# Residue replacements in an antibody Fv against a VbhA domain protein

Target, the antitoxin VbhA domain-containing protein from Rhizobium: MAYSSKDLELSRRRVAEDRKHIAAQEAHIAGVLLRGEPSSLATEQLVDFNQQLRADTFECDLIAAALRADRAHLED

Starting Fv, numbered sequentially along its heavy (H:) and light (L:) chains: VH: QVQLVQSGAEVKKPGASVKVSCKAFGYTSTRDIMHWVRQAPGQGLEWVGWITLDYGVANYAQKFQGRVTMTRDTSISTAYMELSRLRSDDTAVYYCARNSGGRTAANIWGQGTMVTVSS VL: DIQMTQSPSSVSASVGDRVTIACRASESVNNYVNWYQQRPGKAPQLLIYASNLLQSGVPSRFSGSGSGTDFTLTINSLQPEDFATYYCQQDSSVSYTFGGGTKLEIK

A model of the two together, with the target as the first chain:
Amino acid sequence: MAYSSKDLELSRRRVAEDRKHIAAQEAHIAGVLLRGEPSSLATEQLVDFNQQLRADTFECDLIAAALRADRAHLED
Amino acid sequence: QVQLVQSGAEVKKPGASVKVSCKAFGYTSTRDIMHWVRQAPGQGLEWVGWITLDYGVANYAQKFQGRVTMTRDTSISTAYMELSRLRSDDTAVYYCARNSGGRTAANIWGQGTMVTVSS
Amino acid sequence: DIQMTQSPSSVSASVGDRVTIACRASESVNNYVNWYQQRPGKAPQLLIYASNLLQSGVPSRFSGSGSGTDFTLTINSLQPEDFATYYCQQDSSVSYTFGGGTKLEIK
């Protein structure tokens, strides 16, 4: 089953969305800390967002590697 | 609440193939990863591989490269693991397991499928 | 592949005891270690993820610690339902690996 450049583009968009969620959560945590509120839930959510970014990055890297292999084969 | 229900036990001869299914019930995300983990009788857990449910991108443990294929059918919320060229040391319980909630750790497990390989 | 070495392979303990199980990675895995509990005849269940975060519904007597290569699971005030086998697992690389397991038996 082959991947397209569109699959890679969509995968890269997902990684970019994950980074936006992380930046938003970091800003949220900063606000929580300034208000003197408990931050443990928000910090646990940040860990989950970072793990999602790692998983999506693994997938993106595997798609990219598959496309490079297909291109090298065609150029023979 | 998500449940994973696996296909029934299989008895196979050496050299055959087996295909185990894992159907998800309940709300799920296409961003989830399905893992396959096996456990030989009296032994520990062994990771076989994972597949992403959105793109179907799979990664396999080195010892299974060339013998295992993981697929999924999103229309029926079902993932599959096929293991070929079976040998007696492939006898094990095969689990599907799924991450959810944005983490990579498997927090939802199927009931397991016993695969017995004997002549 | 990253090797995960658990110790001890088995431990006998009494209800109320404190038990510590160790796991060592062959290379740094940062904080990407998970702990699972498996009761006899049952599928594994996630206890701890990201080295020290409790999965929802897990009693607070369970705790995890460590980073880099050395990790521990601690059970404070052991209960009858805690007699099971425990596995560490790394998800730092694309190829995940489990430790060999630690069987916790009643003394």

All structures and effects came from comparing computer predictions of the interface, and none was measured.

## L:D91Y/L:V94L

The first candidate, L:D91Y/L:V94L in CDR-L3, ranked far lower than the start. L:Asp91 had made a backbone hydrogen bond with target Arg54 (target residues carry no prefix), and L:Val94 had rested against Phe58. The candidate could not be placed reliably, so the effects of lost charge and added bulk remained unresolved.

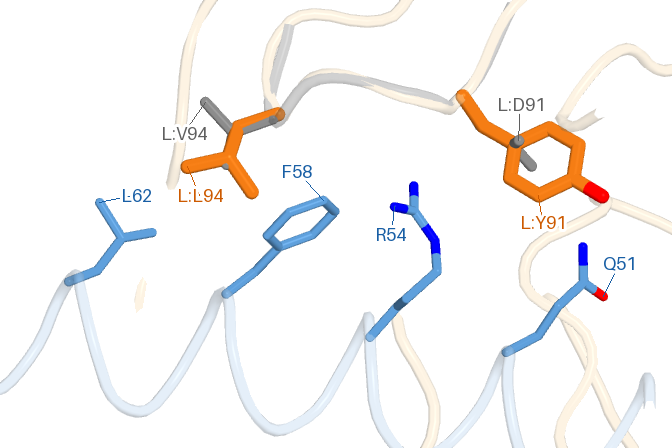
L:D91Y/L:V94L overlaid on the earlier pose, with old side chains gray, new ones orange, and target Gln51, Arg54, Phe58 and Leu62 blue. Dashes in these pictures mark polar contacts in a single prediction; the text counts only contacts that most of the models share.

## L:S92T

The CDR-L3 replacement L:S92T was predicted to be severely damaging. L:Ser92 had also formed a backbone hydrogen bond with Arg54. Branched threonine may have disturbed the loop geometry behind that bond, but no dependable complex emerged to show this.

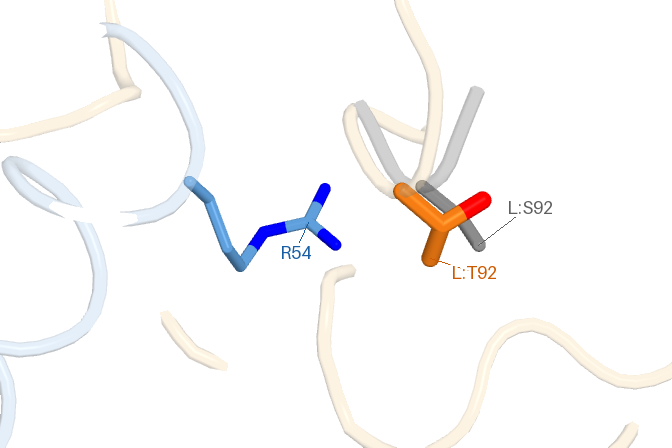
L:S92T overlaid on the earlier pose beside Arg54.

## H:G56S/L:S93T

Predicted binding was greatly reduced by H:G56S/L:S93T, in CDR-H2 and CDR-L3. H:Gly56 had only grazed Tyr3, as L:Ser93 had Phe58, and the candidate's placement was uncertain. Such marginal contacts did not explain the loss.

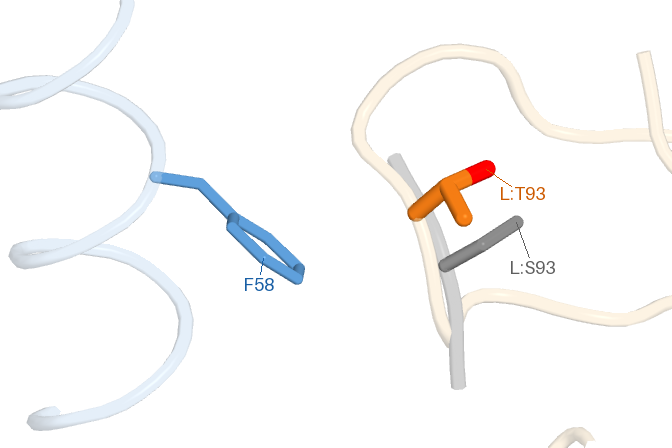
L:S93T beside Phe58.

## L:Y32V

L:Y32V in CDR-L1 was predicted to diminish binding sharply. L:Tyr32 had lain against Arg54, and no convincing arrangement was found with valine. A short, branched side chain probably could not replace the broad face that an aromatic ring offers arginine.

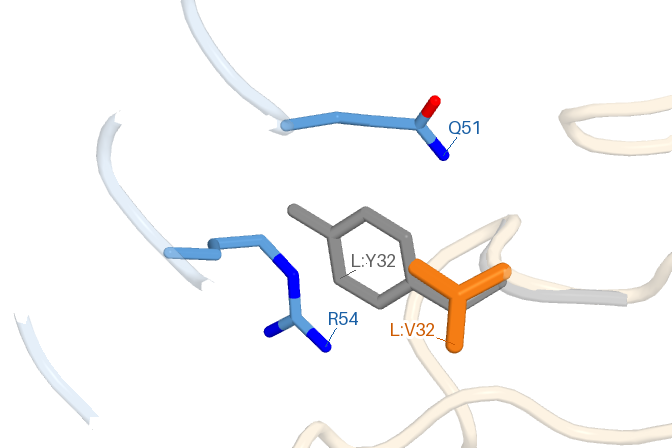
L:Y32V overlaid on the earlier pose near Gln51 and Arg54.

## L:Y49I

The modelled interface deteriorated greatly with the framework replacement L:Y49I, leaving the start as the best design so far. L:Tyr49 had hydrogen-bonded to Asp48. Isoleucine has no hydroxyl for that bond, a possible cause, although its own contacts could not be established.

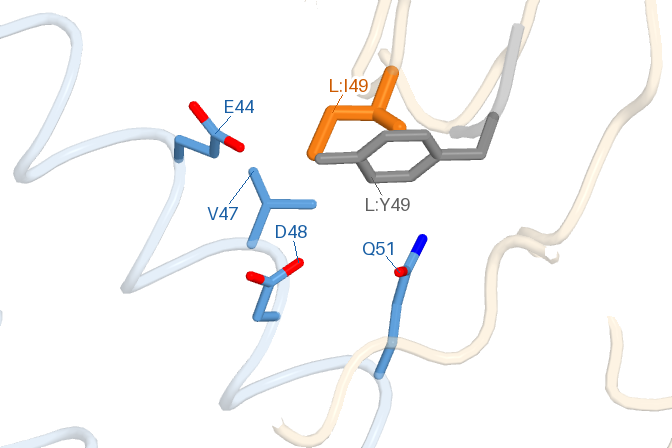
L:Y49I with Glu44, Val47, Asp48 and Gln51.

## H:T104L/L:V94A

H:T104L/L:V94A, in CDR-H3 and CDR-L3, ranked higher than the start and was carried forward. Whereas H:Thr104 had leaned on Gln51, H:Leu104 lay against Arg54, Ala55 and Phe58. The smaller L:Ala94 retained contact with Phe58. Elsewhere, H:Gly56 gained a backbone hydrogen bond with Tyr3, H:Asn59 met Leu62, and L:Tyr32 hydrogen-bonded to Asn50. Leucine plausibly covered the nonpolar patch around Ala55 and Phe58 better than threonine, but neither replacement was tested alone.

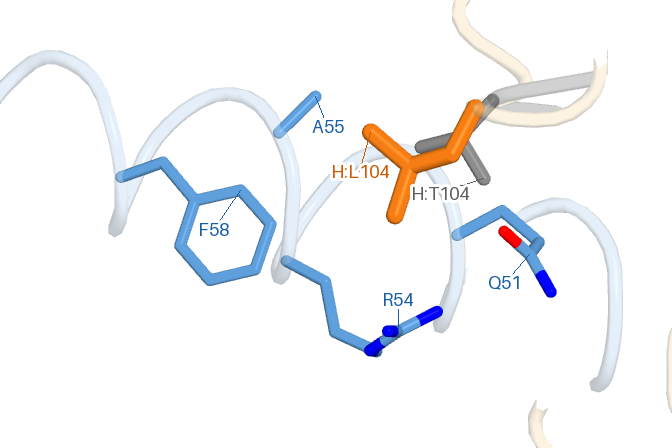
H:T104L among Gln51, Arg54, Ala55 and Phe58.

## H:Y55R

H:Y55R in CDR-H2 was predicted to boost binding further and became part of the best design so far. H:Tyr55 had contacted Asp7, Glu59 and Ile63. H:Arg55 formed a salt bridge with Glu59, hydrogen-bonded to Ser11 and the Asp7 backbone, and ran alongside Leu10 and Glu59. Its long, positive side chain appeared to suit this polar, partly acidic site. The gains apparently outweighed its proximity to the like-charged Arg14 and the loss of both the H:Arg31–Asp18 salt bridge and the H:Gly56–Tyr3 hydrogen bond.

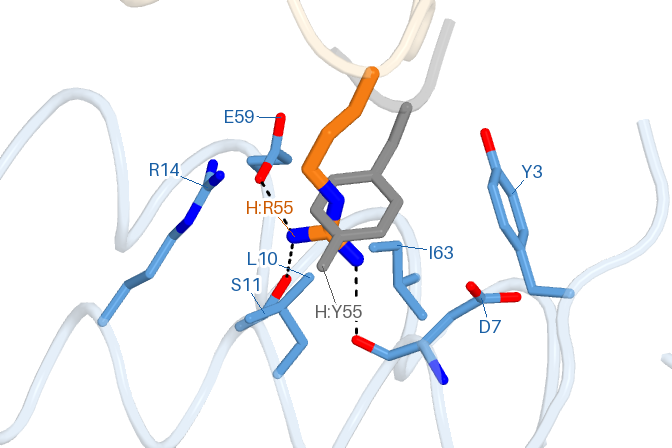
H:Y55R with Tyr3, Asp7, Leu10, Ser11, Arg14, Glu59 and Ile63.

## L:Y32F

Predicted binding was essentially unchanged by L:Y32F, which was not retained. Phenylalanine lay against Arg54 as tyrosine had, and L:Tyr96 gained contact with Phe58. Together with the earlier valine result, this suggested that the ring mattered more than its hydroxyl.

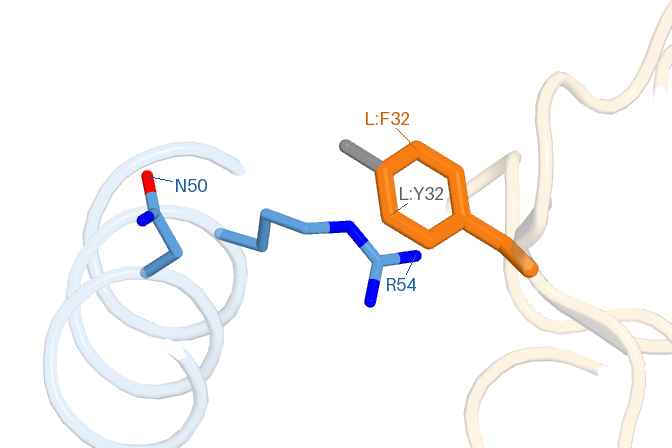
L:Y32F beside Asn50 and Arg54.

## H:N59D

The CDR-H2 candidate H:N59D ranked lower than the best design so far. Aspartate touched Leu62 just as asparagine had, and H:Arg55 even gained a salt bridge with Asp7. The contacts therefore did not explain the decline, although a charge beside nonpolar Leu62 may have been costly.

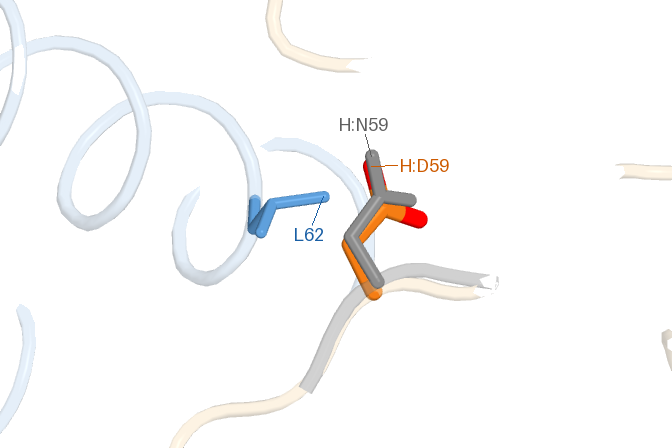
H:N59D beside Leu62.

## L:S92M

L:S92M was predicted to be tolerated, without a gain, and was not kept. In this background, L:Ser92 only skirted Arg54 and Phe58, and methionine did the same. The longer nonpolar side chain apparently found no further surface to cover.

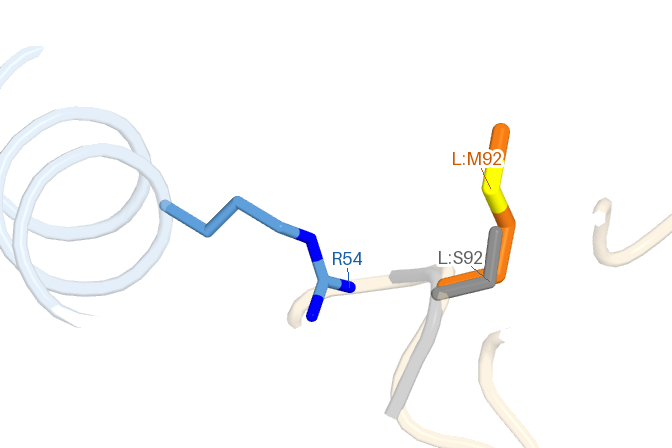
L:S92M near Arg54.

## L:A50Q

L:A50Q in CDR-L2 ranked about level with the best design so far and was set aside. Glutamine turned alanine's glancing contact with Gln51 into a hydrogen bond. That bond may merely have repaid the cost of removing water from the polar groups.

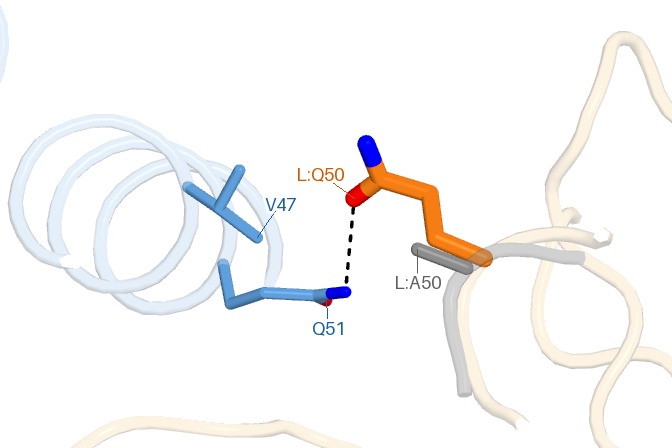
L:A50Q with Val47 and Gln51.

## H:R55Q/L:Y32P

The pair H:R55Q/L:Y32P was predicted to be highly damaging. Glutamine lacked the charge that H:Arg55 had paired with Glu59, while proline removed the aromatic face against Arg54 and may have distorted CDR-L1. No trustworthy complex was obtained, and the two effects could not be separated.

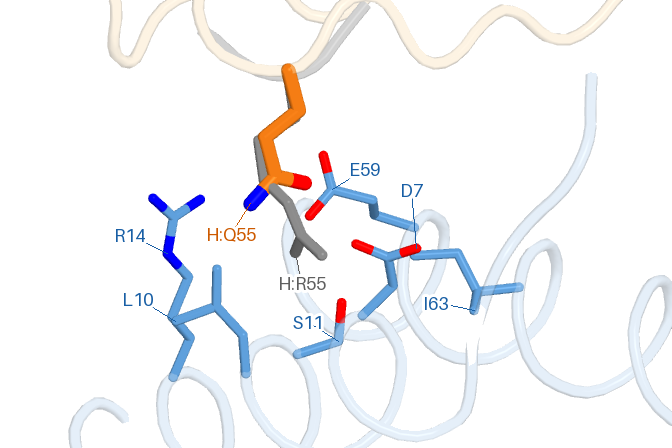
H:R55Q overlaid on the earlier pose with Asp7, Leu10, Ser11, Arg14, Glu59 and Ile63.

## H:G101Y

With H:G101Y in CDR-H3, the modelled interface deteriorated severely. Glycine had lightly brushed Asp48, whereas tyrosine found no consistent partner. H:Arg55 also lost its contact with Leu10 and its hydrogen bond to Ser11, suggesting that added bulk in one loop shifted the fit of another.

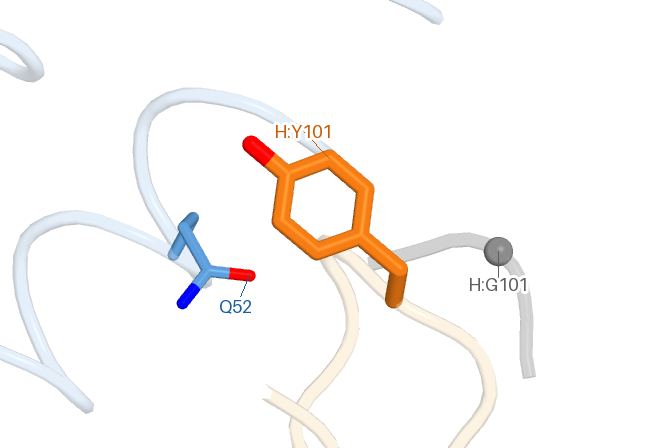
H:G101Y near Gln52, with the previous binder overlaid on the new pose.

## H:T52D/L:D91W

H:T52D/L:D91W, in CDR-H2 and CDR-L3, ranked far lower. H:Thr52 had touched and hydrogen-bonded to Glu59, and L:Asp91 by now held Arg54 through a salt bridge as well as a backbone hydrogen bond. The new aspartate could have repelled Glu59, and tryptophan could not form the salt bridge. Either might have been responsible, and the candidate's placement was unreliable.

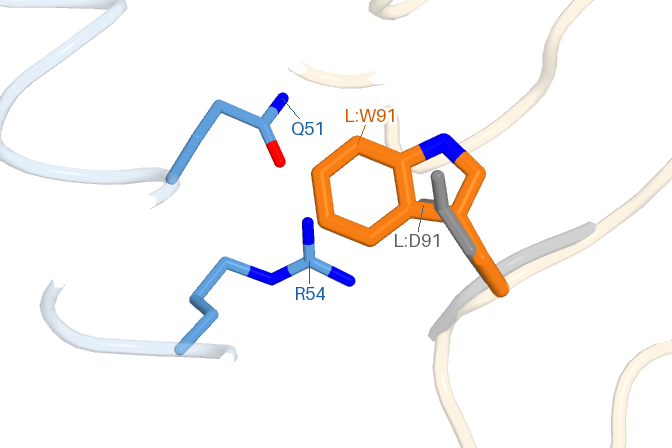
L:D91W overlaid on the earlier pose near Gln51 and Arg54.

## H:G102K/H:R103K

The CDR-H3 pair H:G102K/H:R103K left predicted binding about unchanged and was not adopted. H:Lys102 stayed at the fringe of Gln51 and Gln52, much like glycine. H:Lys103 only grazed Asp48 and Gln51, giving up arginine's salt bridge with Asp48. That bridge seemed dispensable here, unless the added positive charge compensated for it.

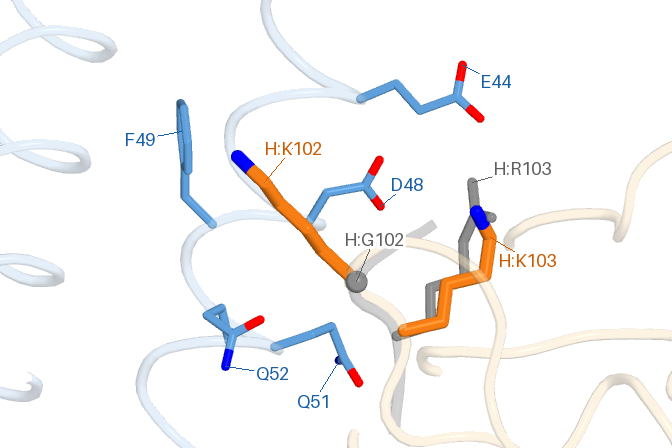
H:G102K/H:R103K with Glu44, Asp48, Phe49, Gln51 and Gln52.

## H:R103Y/L:S92R

Predicted binding was sharply reduced by H:R103Y/L:S92R. H:Arg103 had paired with Asp48, and L:Ser92 had bordered Arg54 and Phe58, but the new contacts could not be assigned. Losing positive charge near Asp48, adding it near Arg54, or crowding either loop could have contributed.

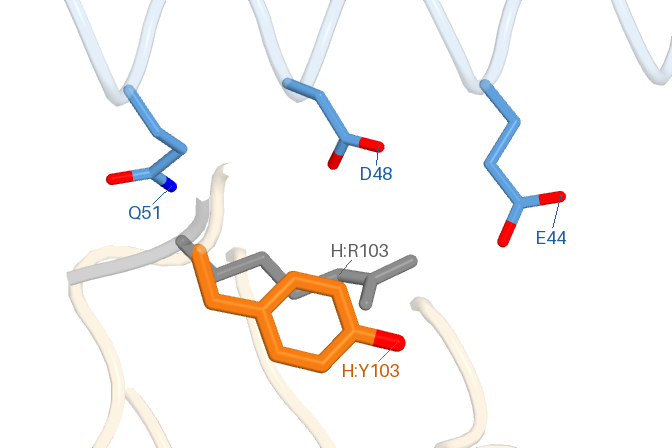
H:R103Y overlaid on the earlier pose with Glu44, Asp48 and Gln51.

## H:V57I/L:S92K

H:V57I/L:S92K ranked about the same as the best design so far and was not carried forward. In CDR-H2, H:Ile57 kept valine's contacts with Tyr3, Glu59, Leu62 and Ile63, although the H:Thr52–Glu59 hydrogen bond disappeared. L:Lys92, like serine, remained peripheral to Arg54 and Phe58, suggesting that positive charge there did not alone explain the preceding result.

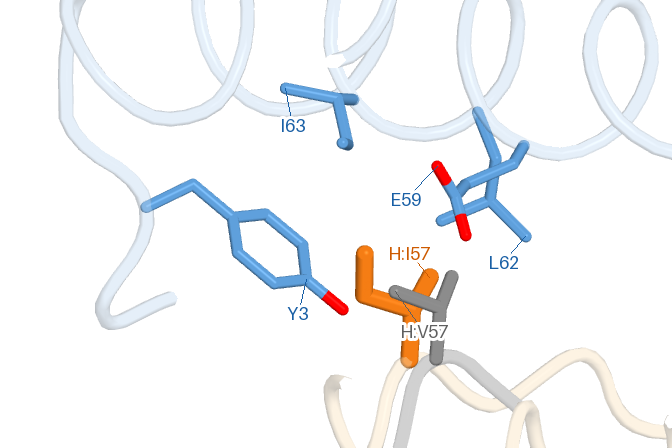
H:V57I among Tyr3, Glu59, Leu62 and Ile63.

## L:A94P

L:A94P in CDR-L3 was predicted to be tolerated but offered no advantage, so alanine stayed. Both residues rested against Phe58, consistent with a compact nonpolar side chain being sufficient there.

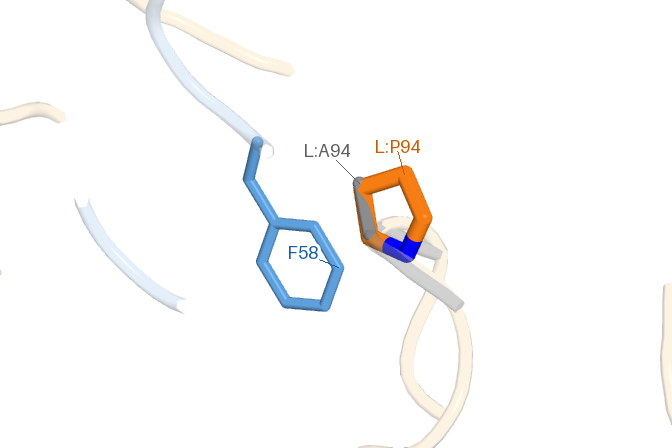
L:A94P beside Phe58.

## H:Y55R/H:T104L/L:V94A

The best design overall carried H:Y55R/H:T104L/L:V94A. It ranked far higher than the start, and its interface was predicted with moderate confidence.

Final sequence: VH: QVQLVQSGAEVKKPGASVKVSCKAFGYTSTRDIMHWVRQAPGQGLEWVGWITLDRGVANYAQKFQGRVTMTRDTSISTAYMELSRLRSDDTAVYYCARNSGGRLAANIWGQGTMVTVSS VL: DIQMTQSPSSVSASVGDRVTIACRASESVNNYVNWYQQRPGKAPQLLIYASNLLQSGVPSRFSGSGSGTDFTLTINSLQPEDFATYYCQQDSSASYTFGGGTKLEIK

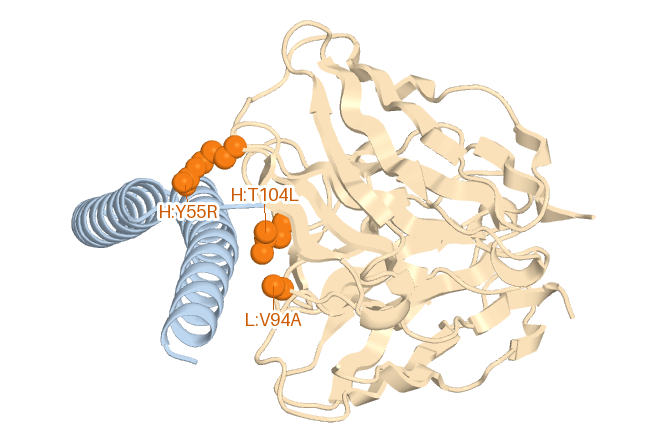
The whole final complex, with the target pale blue, the binder pale orange and side chains that differ from the start as orange spheres.

The predictions favored arginine at H:55, reaching Glu59, Ser11 and the Asp7 backbone. Around it, H:Thr52 hydrogen-bonded to Glu59, while the unvaried H:Asp54 and H:Arg31 formed salt bridges with Arg14 and Asp56, respectively. They also favored nonpolar cover for the helical surface spanning Ala55, Phe58, Leu62 and Ile63. This came from leucine at H:104 together with alanine or proline at L:94, valine or isoleucine at H:57, and the unvaried H:Trp50. Arg54 was best served by an aromatic ring at L:32, with aspartate at L:91 as its charge partner.

The predictions argued against valine at L:32, aspartate at H:59 and tyrosine at H:101, and, in the starting background, isoleucine at L:49 and threonine at L:92. Large aromatics at L:91 or H:103, aspartate at H:52 and proline at L:32 were also suspect, although tested only in pairs. Longer side chains at the margins, at L:50, L:92 and H:102, brought no predicted gain.